Designing a nanobody against the DEP domain of LET-99

A phenylalanine on a helix, with a lysine next to it and methionines nearby, marks the site studied here on the DEP domain of the Caenorhabditis elegans protein LET-99. The binder is a nanobody, a single antibody domain with three variable loops, CDR1 to CDR3, on a conserved framework. The structures and the effects on binding are all computed, not measured, with each verdict resting on how a structure prediction model rates the interface.

Target sequence: FRSNLSLKTNRRGLATAENSFSGKEAVDFLMIEMPRIIPNNVPERDKMQKFLEFMMDMNVISEAFPKKVKQRRPFSESRIYLFMK

Starting nanobody: QWQLVESGGGLVQAGGSLRLSCTASGFTISNHDMGWYRQTAGNEREWVAFISDEGDAIYADSVKGRFTISRDNAKNTVYLQMNSLKPEDTAVYYCATRRILGGDPGNVEVYWGQGTPVTVSS

The predicted pose of the binder on its target:
């Protein structure tokens, strides 16, 4: 997952985030990669979003452009994320 | 008082197998996503495997095809079957979950077990 996802520099207003990815890119990647092993495991976007939200909640990924009020937001395909070191 | 307790770690030769267990108390795992992580000395915890409350499993590339995560809701336990073990699998293994608190968007509590050490000798 981490090593194969294409990373790039993303912008939001004046802010930039290097080595980042969109939530949509991560879901699209997982939709392609996950079902190759188990024939009865049909990939669904909501299952991939659920997994990515778990990864965010476990601090494996985080928002690149968080709100000033540091309240956790649910995962969204429209947001930009980073892998945590 | 949500607790997770890992067990089943130990010393094994390369190519061998171990099965790890993670038993929950204070809640039932039936409605919760669960994960396995591992950590080597001086490094961050690395995600290993995820299983949804519906039983859908996802694996890190480094363990795919060798490890299998499963759940037994009747025993309130999640398992990690580790086959074809390599020396690079040596780590302390942790299970984890999160609790999403209702009524407050994005309010999450994270729970970790104490860890169970696994050593794979060459």

Residues are numbered sequentially along each chain, not by an antibody scheme. Each step mutates the baseline, meaning the best design so far, and is compared with it.

What does D53Q do in the binder's CDR2? It is predicted to be deleterious. In the starting design, D53 forms a salt bridge with the target's K50. Glutamine can make hydrogen bonds but has no charge, so losing that attraction may be the cost. The mutant cannot be placed on the target with confidence, which leaves its contacts unknown, and the starting design remains the baseline.

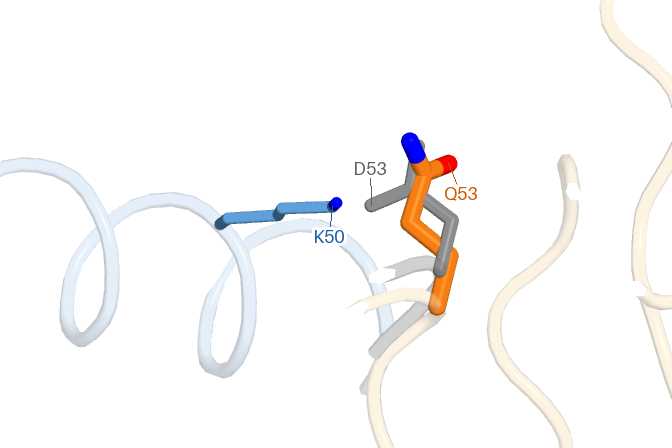
D53Q is shown beside target K50, with the old side chain in gray, the new one in orange and the target in blue. The close-ups each come from a single predicted structure, whose polar contacts are dashed; the text follows the consensus of the predictions, so the two can differ.

How does V108R fare in CDR3? This mutation is also predicted to be deleterious, and it is dropped. The binder's valine rests against target D57 and R72. An arginine might pair with D57, but it also brings bulk and positive charge toward R72. Crowding or repulsion is plausible, though there is no reliable model of the mutant complex to check.

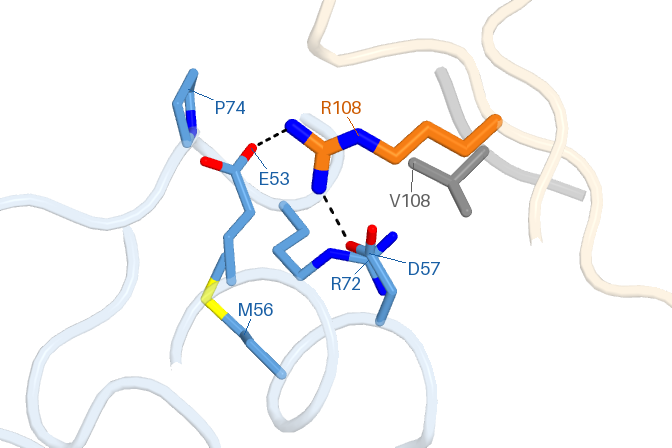
V108R is shown with target E53, M56, D57, R72 and P74.

What about D56Q in CDR2? The prediction is again deleterious. The binder's D56 lies against target K47 and forms a salt bridge with it, whereas the mutant has no dependable position on the target. Glutamine presumably gives up the charge pair without supplying enough in its place. The baseline stands.

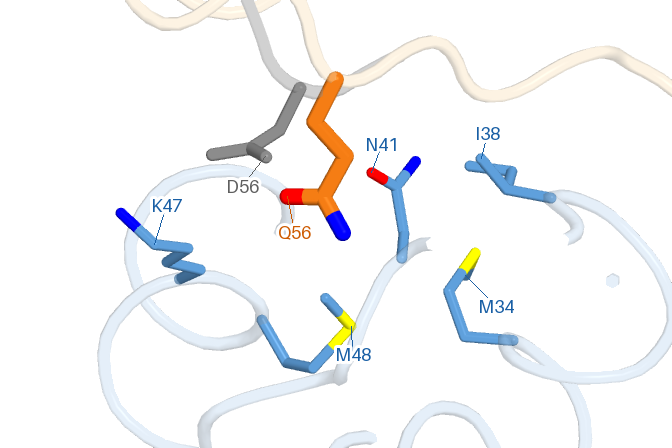
D56Q is shown among target M34, I38, N41, K47 and M48.

What happens with D33Y in CDR1? It is predicted to be strongly beneficial, and it makes the new baseline. The aspartate touches target K50 and F54 and has a salt bridge to K50. Tyrosine forfeits the bridge, keeps both neighbors and also reaches target F51, which suggests that a ring against two phenylalanines is worth more here than a charge pair.

The surrounding interface adjusts too. Binder Y37 gains a hydrogen bond to the backbone of target M58, while binder W47 and F50 pick up target V60 and M55, respectively. Binder W47 leaves target F51, binder V108 leaves target R72, and the salt bridge from binder D53 to target K50 disappears, so that bridge is evidently dispensable in this setting.

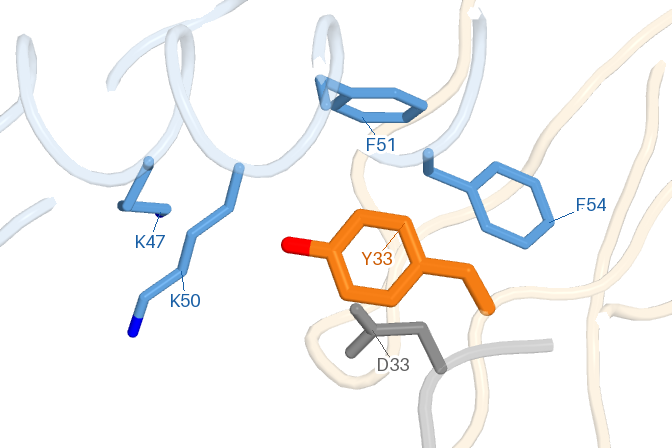
D33Y is shown with target K47, K50, F51 and F54.

Where does A57T in CDR2 lead? Its effect is predicted to be neutral, so it is not kept. Alanine only grazes target M34 and F51, and threonine does much the same while also brushing P35. Elsewhere, binder E54 and D56 settle against target K47, and D56 hydrogen bonds to the backbone of target I37. These gains may be offset as binder I58 loses target M55 and binder K64 loses its salt bridge to target E33.

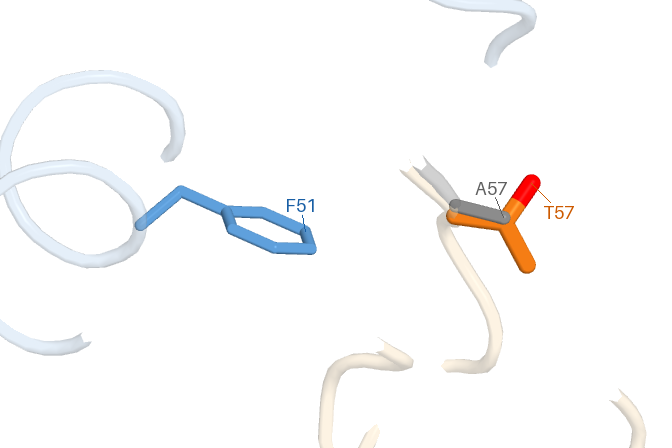
A57T is shown beside target F51.

How does the binder respond to Y33D/A57T/R98S? The combination is predicted to be strongly deleterious and is discarded. Besides repeating the threonine substitution, it removes the Y33 ring and the CDR3 arginine, which lies along target F54 and forms a salt bridge with target D57. No trustworthy complex emerges. Undoing the tyrosine probably accounts for some of the loss, but the share due to R98S cannot be separated.

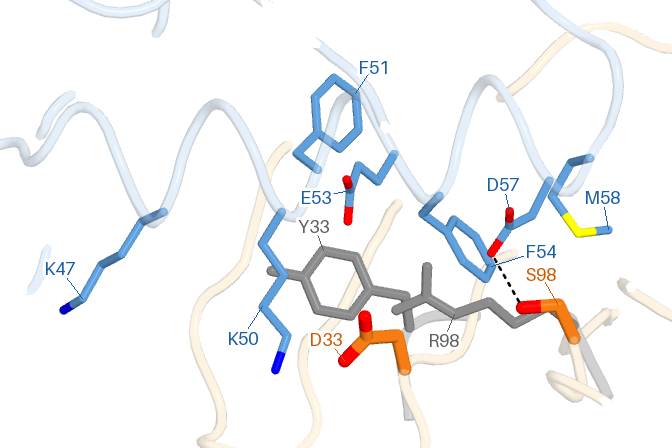
R98S and Y33D are shown with target K47, K50, F51, E53, F54, D57 and M58.

What comes of V110I in CDR3? It is predicted to be neutral, leaving the baseline as it is. Both side chains sit against target M58, and isoleucine, larger by one carbon, also reaches N59. Binder R45, E54 and D56 gain contacts with target K85, K47 and R36, respectively, while binder W47, I58 and D61 lose contacts with target M55, M34 and S3. The position seems to accept either branched hydrophobic residue.

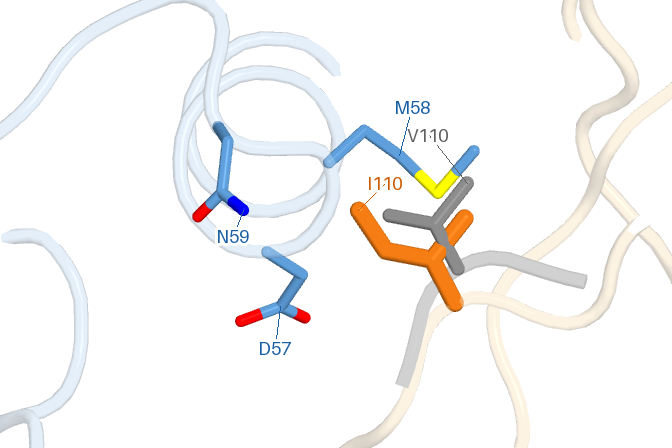
V110I is shown with target D57, M58 and N59.

What is the effect of M34I/V108R/V110M? Together these mutations are predicted to be strongly deleterious, and none is kept. In the baseline, binder M34 only skims target F54, while binder V108 meets target D57 and binder V110 meets target M58. The mutant's placement is too uncertain to describe. V108R is a suspect, given its earlier result alone, but the other two may contribute.

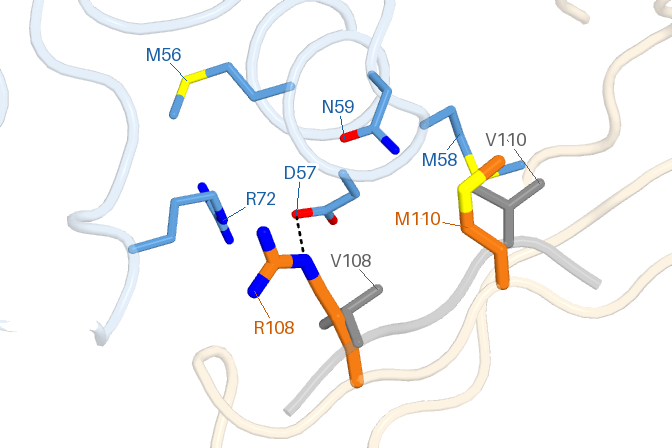
V108R and V110M are shown with target M56, D57, M58, N59 and R72.

And I51Y/R98L, spanning CDR2 and CDR3? This pair is also predicted to be strongly deleterious, so the baseline holds. Binder I51 makes only glancing contact with target F51, whereas binder R98 engages target F54 and D57. Leucine cannot replace the salt bridge to D57, and a bulky tyrosine could disturb the nanobody's own packing. Without a credible model of the complex, either explanation remains open.

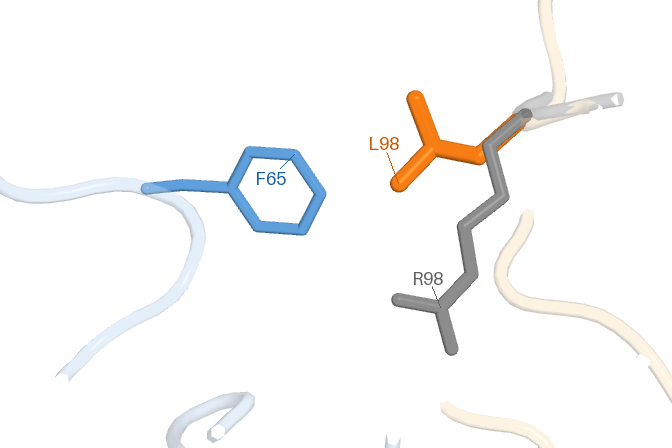
R98L is shown with target F65, with the old binder overlaid on the new pose.

How does Y33V/G106T/V110I turn out? The prediction is strongly deleterious, and the set is dropped. Binder V33 still touches target F51 and F54 but no longer reaches K50. Binder T106 brushes target R72 where glycine has no steady partner, and I110 again adds target N59 to M58. Binder I58 trades target M34 and M55 for F1, and binder E54 gains target K47. Since V110I alone is predicted to be neutral, suspicion falls on the lost aromatic surface or the lost flexibility of glycine in CDR3.

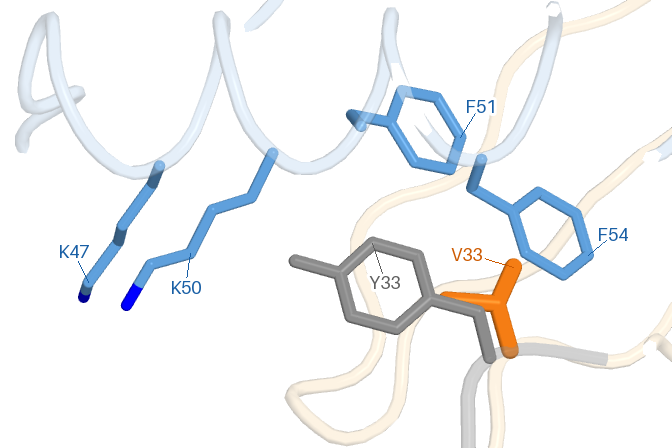
Y33V is shown with target K47, K50, F51 and F54.

What does M34F/D56Y/V110I bring? It is predicted to be beneficial, and all three mutations enter the baseline. Binder D56 touches target M34 and pairs with K47, while Y56 spreads across target M34, I38, N41, M48 and F51, a mostly nonpolar patch suited to a ring. Binder F34 skims target F54 as methionine does, and I110 keeps the contact with target M58. The tyrosine is thus the likeliest contributor, though no step isolates it.

Elsewhere, binder E54 meets target K47, binder P105 meets target R72, and the backbones of binder Y59 and target F1 form a hydrogen bond. Binder Y33 and W47 lose touch with target K50 and M55, respectively.

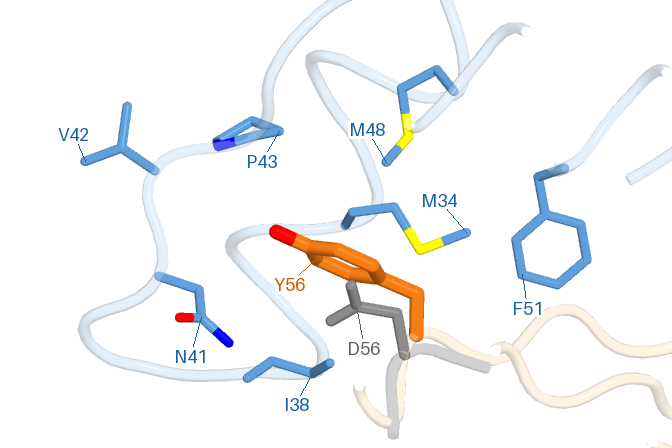
D56Y is shown among target M34, I38, N41, V42, P43, M48 and F51.

What follows from F34M/P105Y? This step is predicted to be neutral and is not carried forward. Binder position 34 stays at the fringe of target F54. In CDR3, proline lies against target R72, R73 and P74, whereas tyrosine meets Q71. Binder W47 gains target F1 and M55, and binder E46 gains a backbone hydrogen bond to target K85, but binder Y56, I58 and Y59 lose contacts with target M48, M55 and F1, respectively. Neither F34 nor P105 looks essential to the binder, although the two changes could be cancelling.

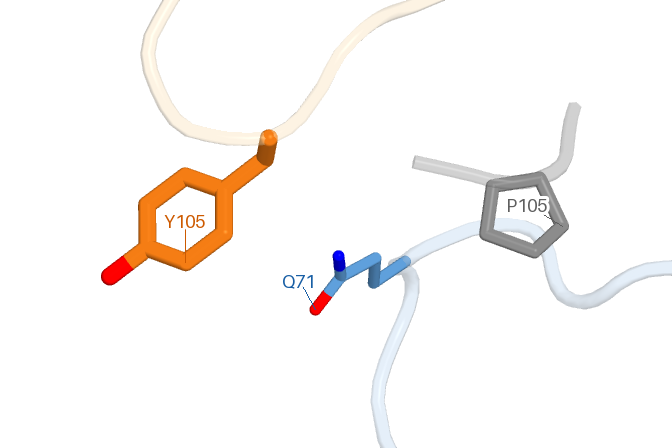
P105Y is shown with target Q71, with the old binder overlaid on the new pose.

How do the CDR2 neighbors A57T/I58L perform? They are predicted to be beneficial, and both join the baseline. Like alanine, T57 only grazes target M34, I37 and F51. Leucine keeps isoleucine's contacts with target F51 and M55 and adds F1 and L30. Binder W47 also gains target F1 and M55, while binder Y56 no longer packs against target N41, though a hydrogen bond links them. Leucine branches farther from the backbone and may fit this hydrophobic surface better. A57T was predicted to be neutral on an earlier baseline, which points to I58L without proving it acts alone.

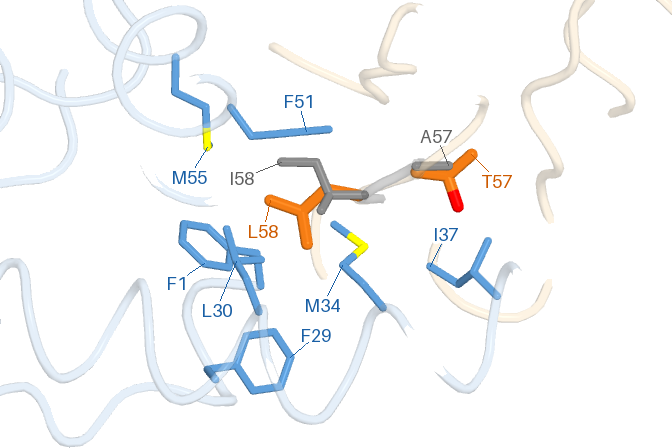
I58L and A57T are shown with target F1, F29, L30, M34, I37, F51 and M55.

What does Y33D/Y56D/R98P do across the three loops? It is predicted to be strongly deleterious and is rejected. Two binder rings that cover target F51 and its nonpolar neighbors become short, charged side chains. Proline also removes the salt bridge to target D57 and may distort CDR3. The mutant cannot be positioned reliably, and the loss cannot be divided among the three mutations.

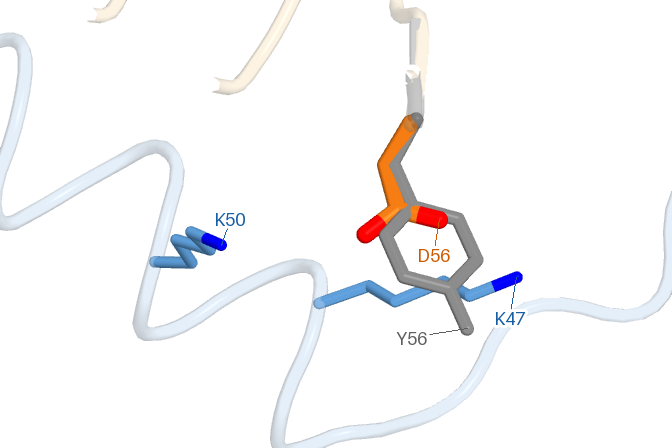
Y56D is shown with target K47 and K50, with the old binder overlaid on the new pose.

The best design overall carries D33Y/M34F/D56Y/A57T/I58L/V110I. Its interface is modelled with confidence, and the combined change is predicted to be strongly beneficial relative to the start.

Final nanobody: QWQLVESGGGLVQAGGSLRLSCTASGFTISNHYFGWYRQTAGNEREWVAFISDEGYTLYADSVKGRFTISRDNAKNTVYLQMNSLKPEDTAVYYCATRRILGGDPGNVEIYWGQGTPVTVSS

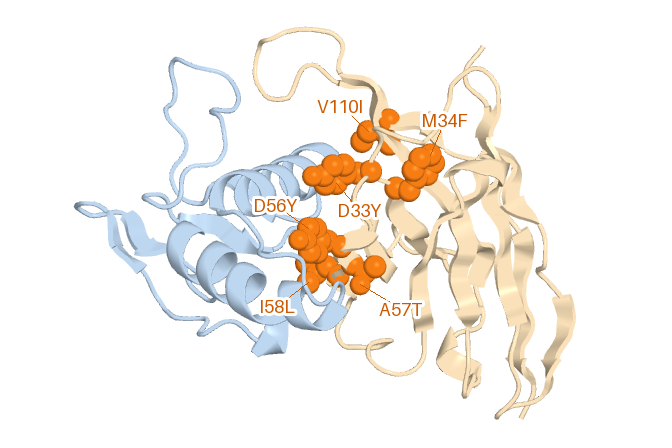
The final complex is shown with the target in pale blue, the binder in pale orange and the side chains that differ from the start as orange spheres.

What, then, does this target want from a binder? The predictions favor broad hydrophobic cover over target F51, F54, M55 and M58 and their neighbors. On the binder, that means tyrosines at 33 and 56, leucine at 58 and valine or isoleucine at 110, supported by the unchanged aromatics Y37, W47 and F50. Around this core, binder R98, E54 and K64 form salt bridges with target D57, K47 and E33, respectively, and binder Y59 and D61 hydrogen bond to the start of the target chain.

The predictions disfavor aspartate at binder position 33, arginine at 108 and glutamine in place of the starting aspartates at 53 or 56. Valine at 33 and every replacement of R98 also fare poorly, though only in the company of other mutations. Overall, they favor giving up a salt bridge where the new side chain can lay substantial surface against the target's hydrophobic patch, and otherwise keeping it.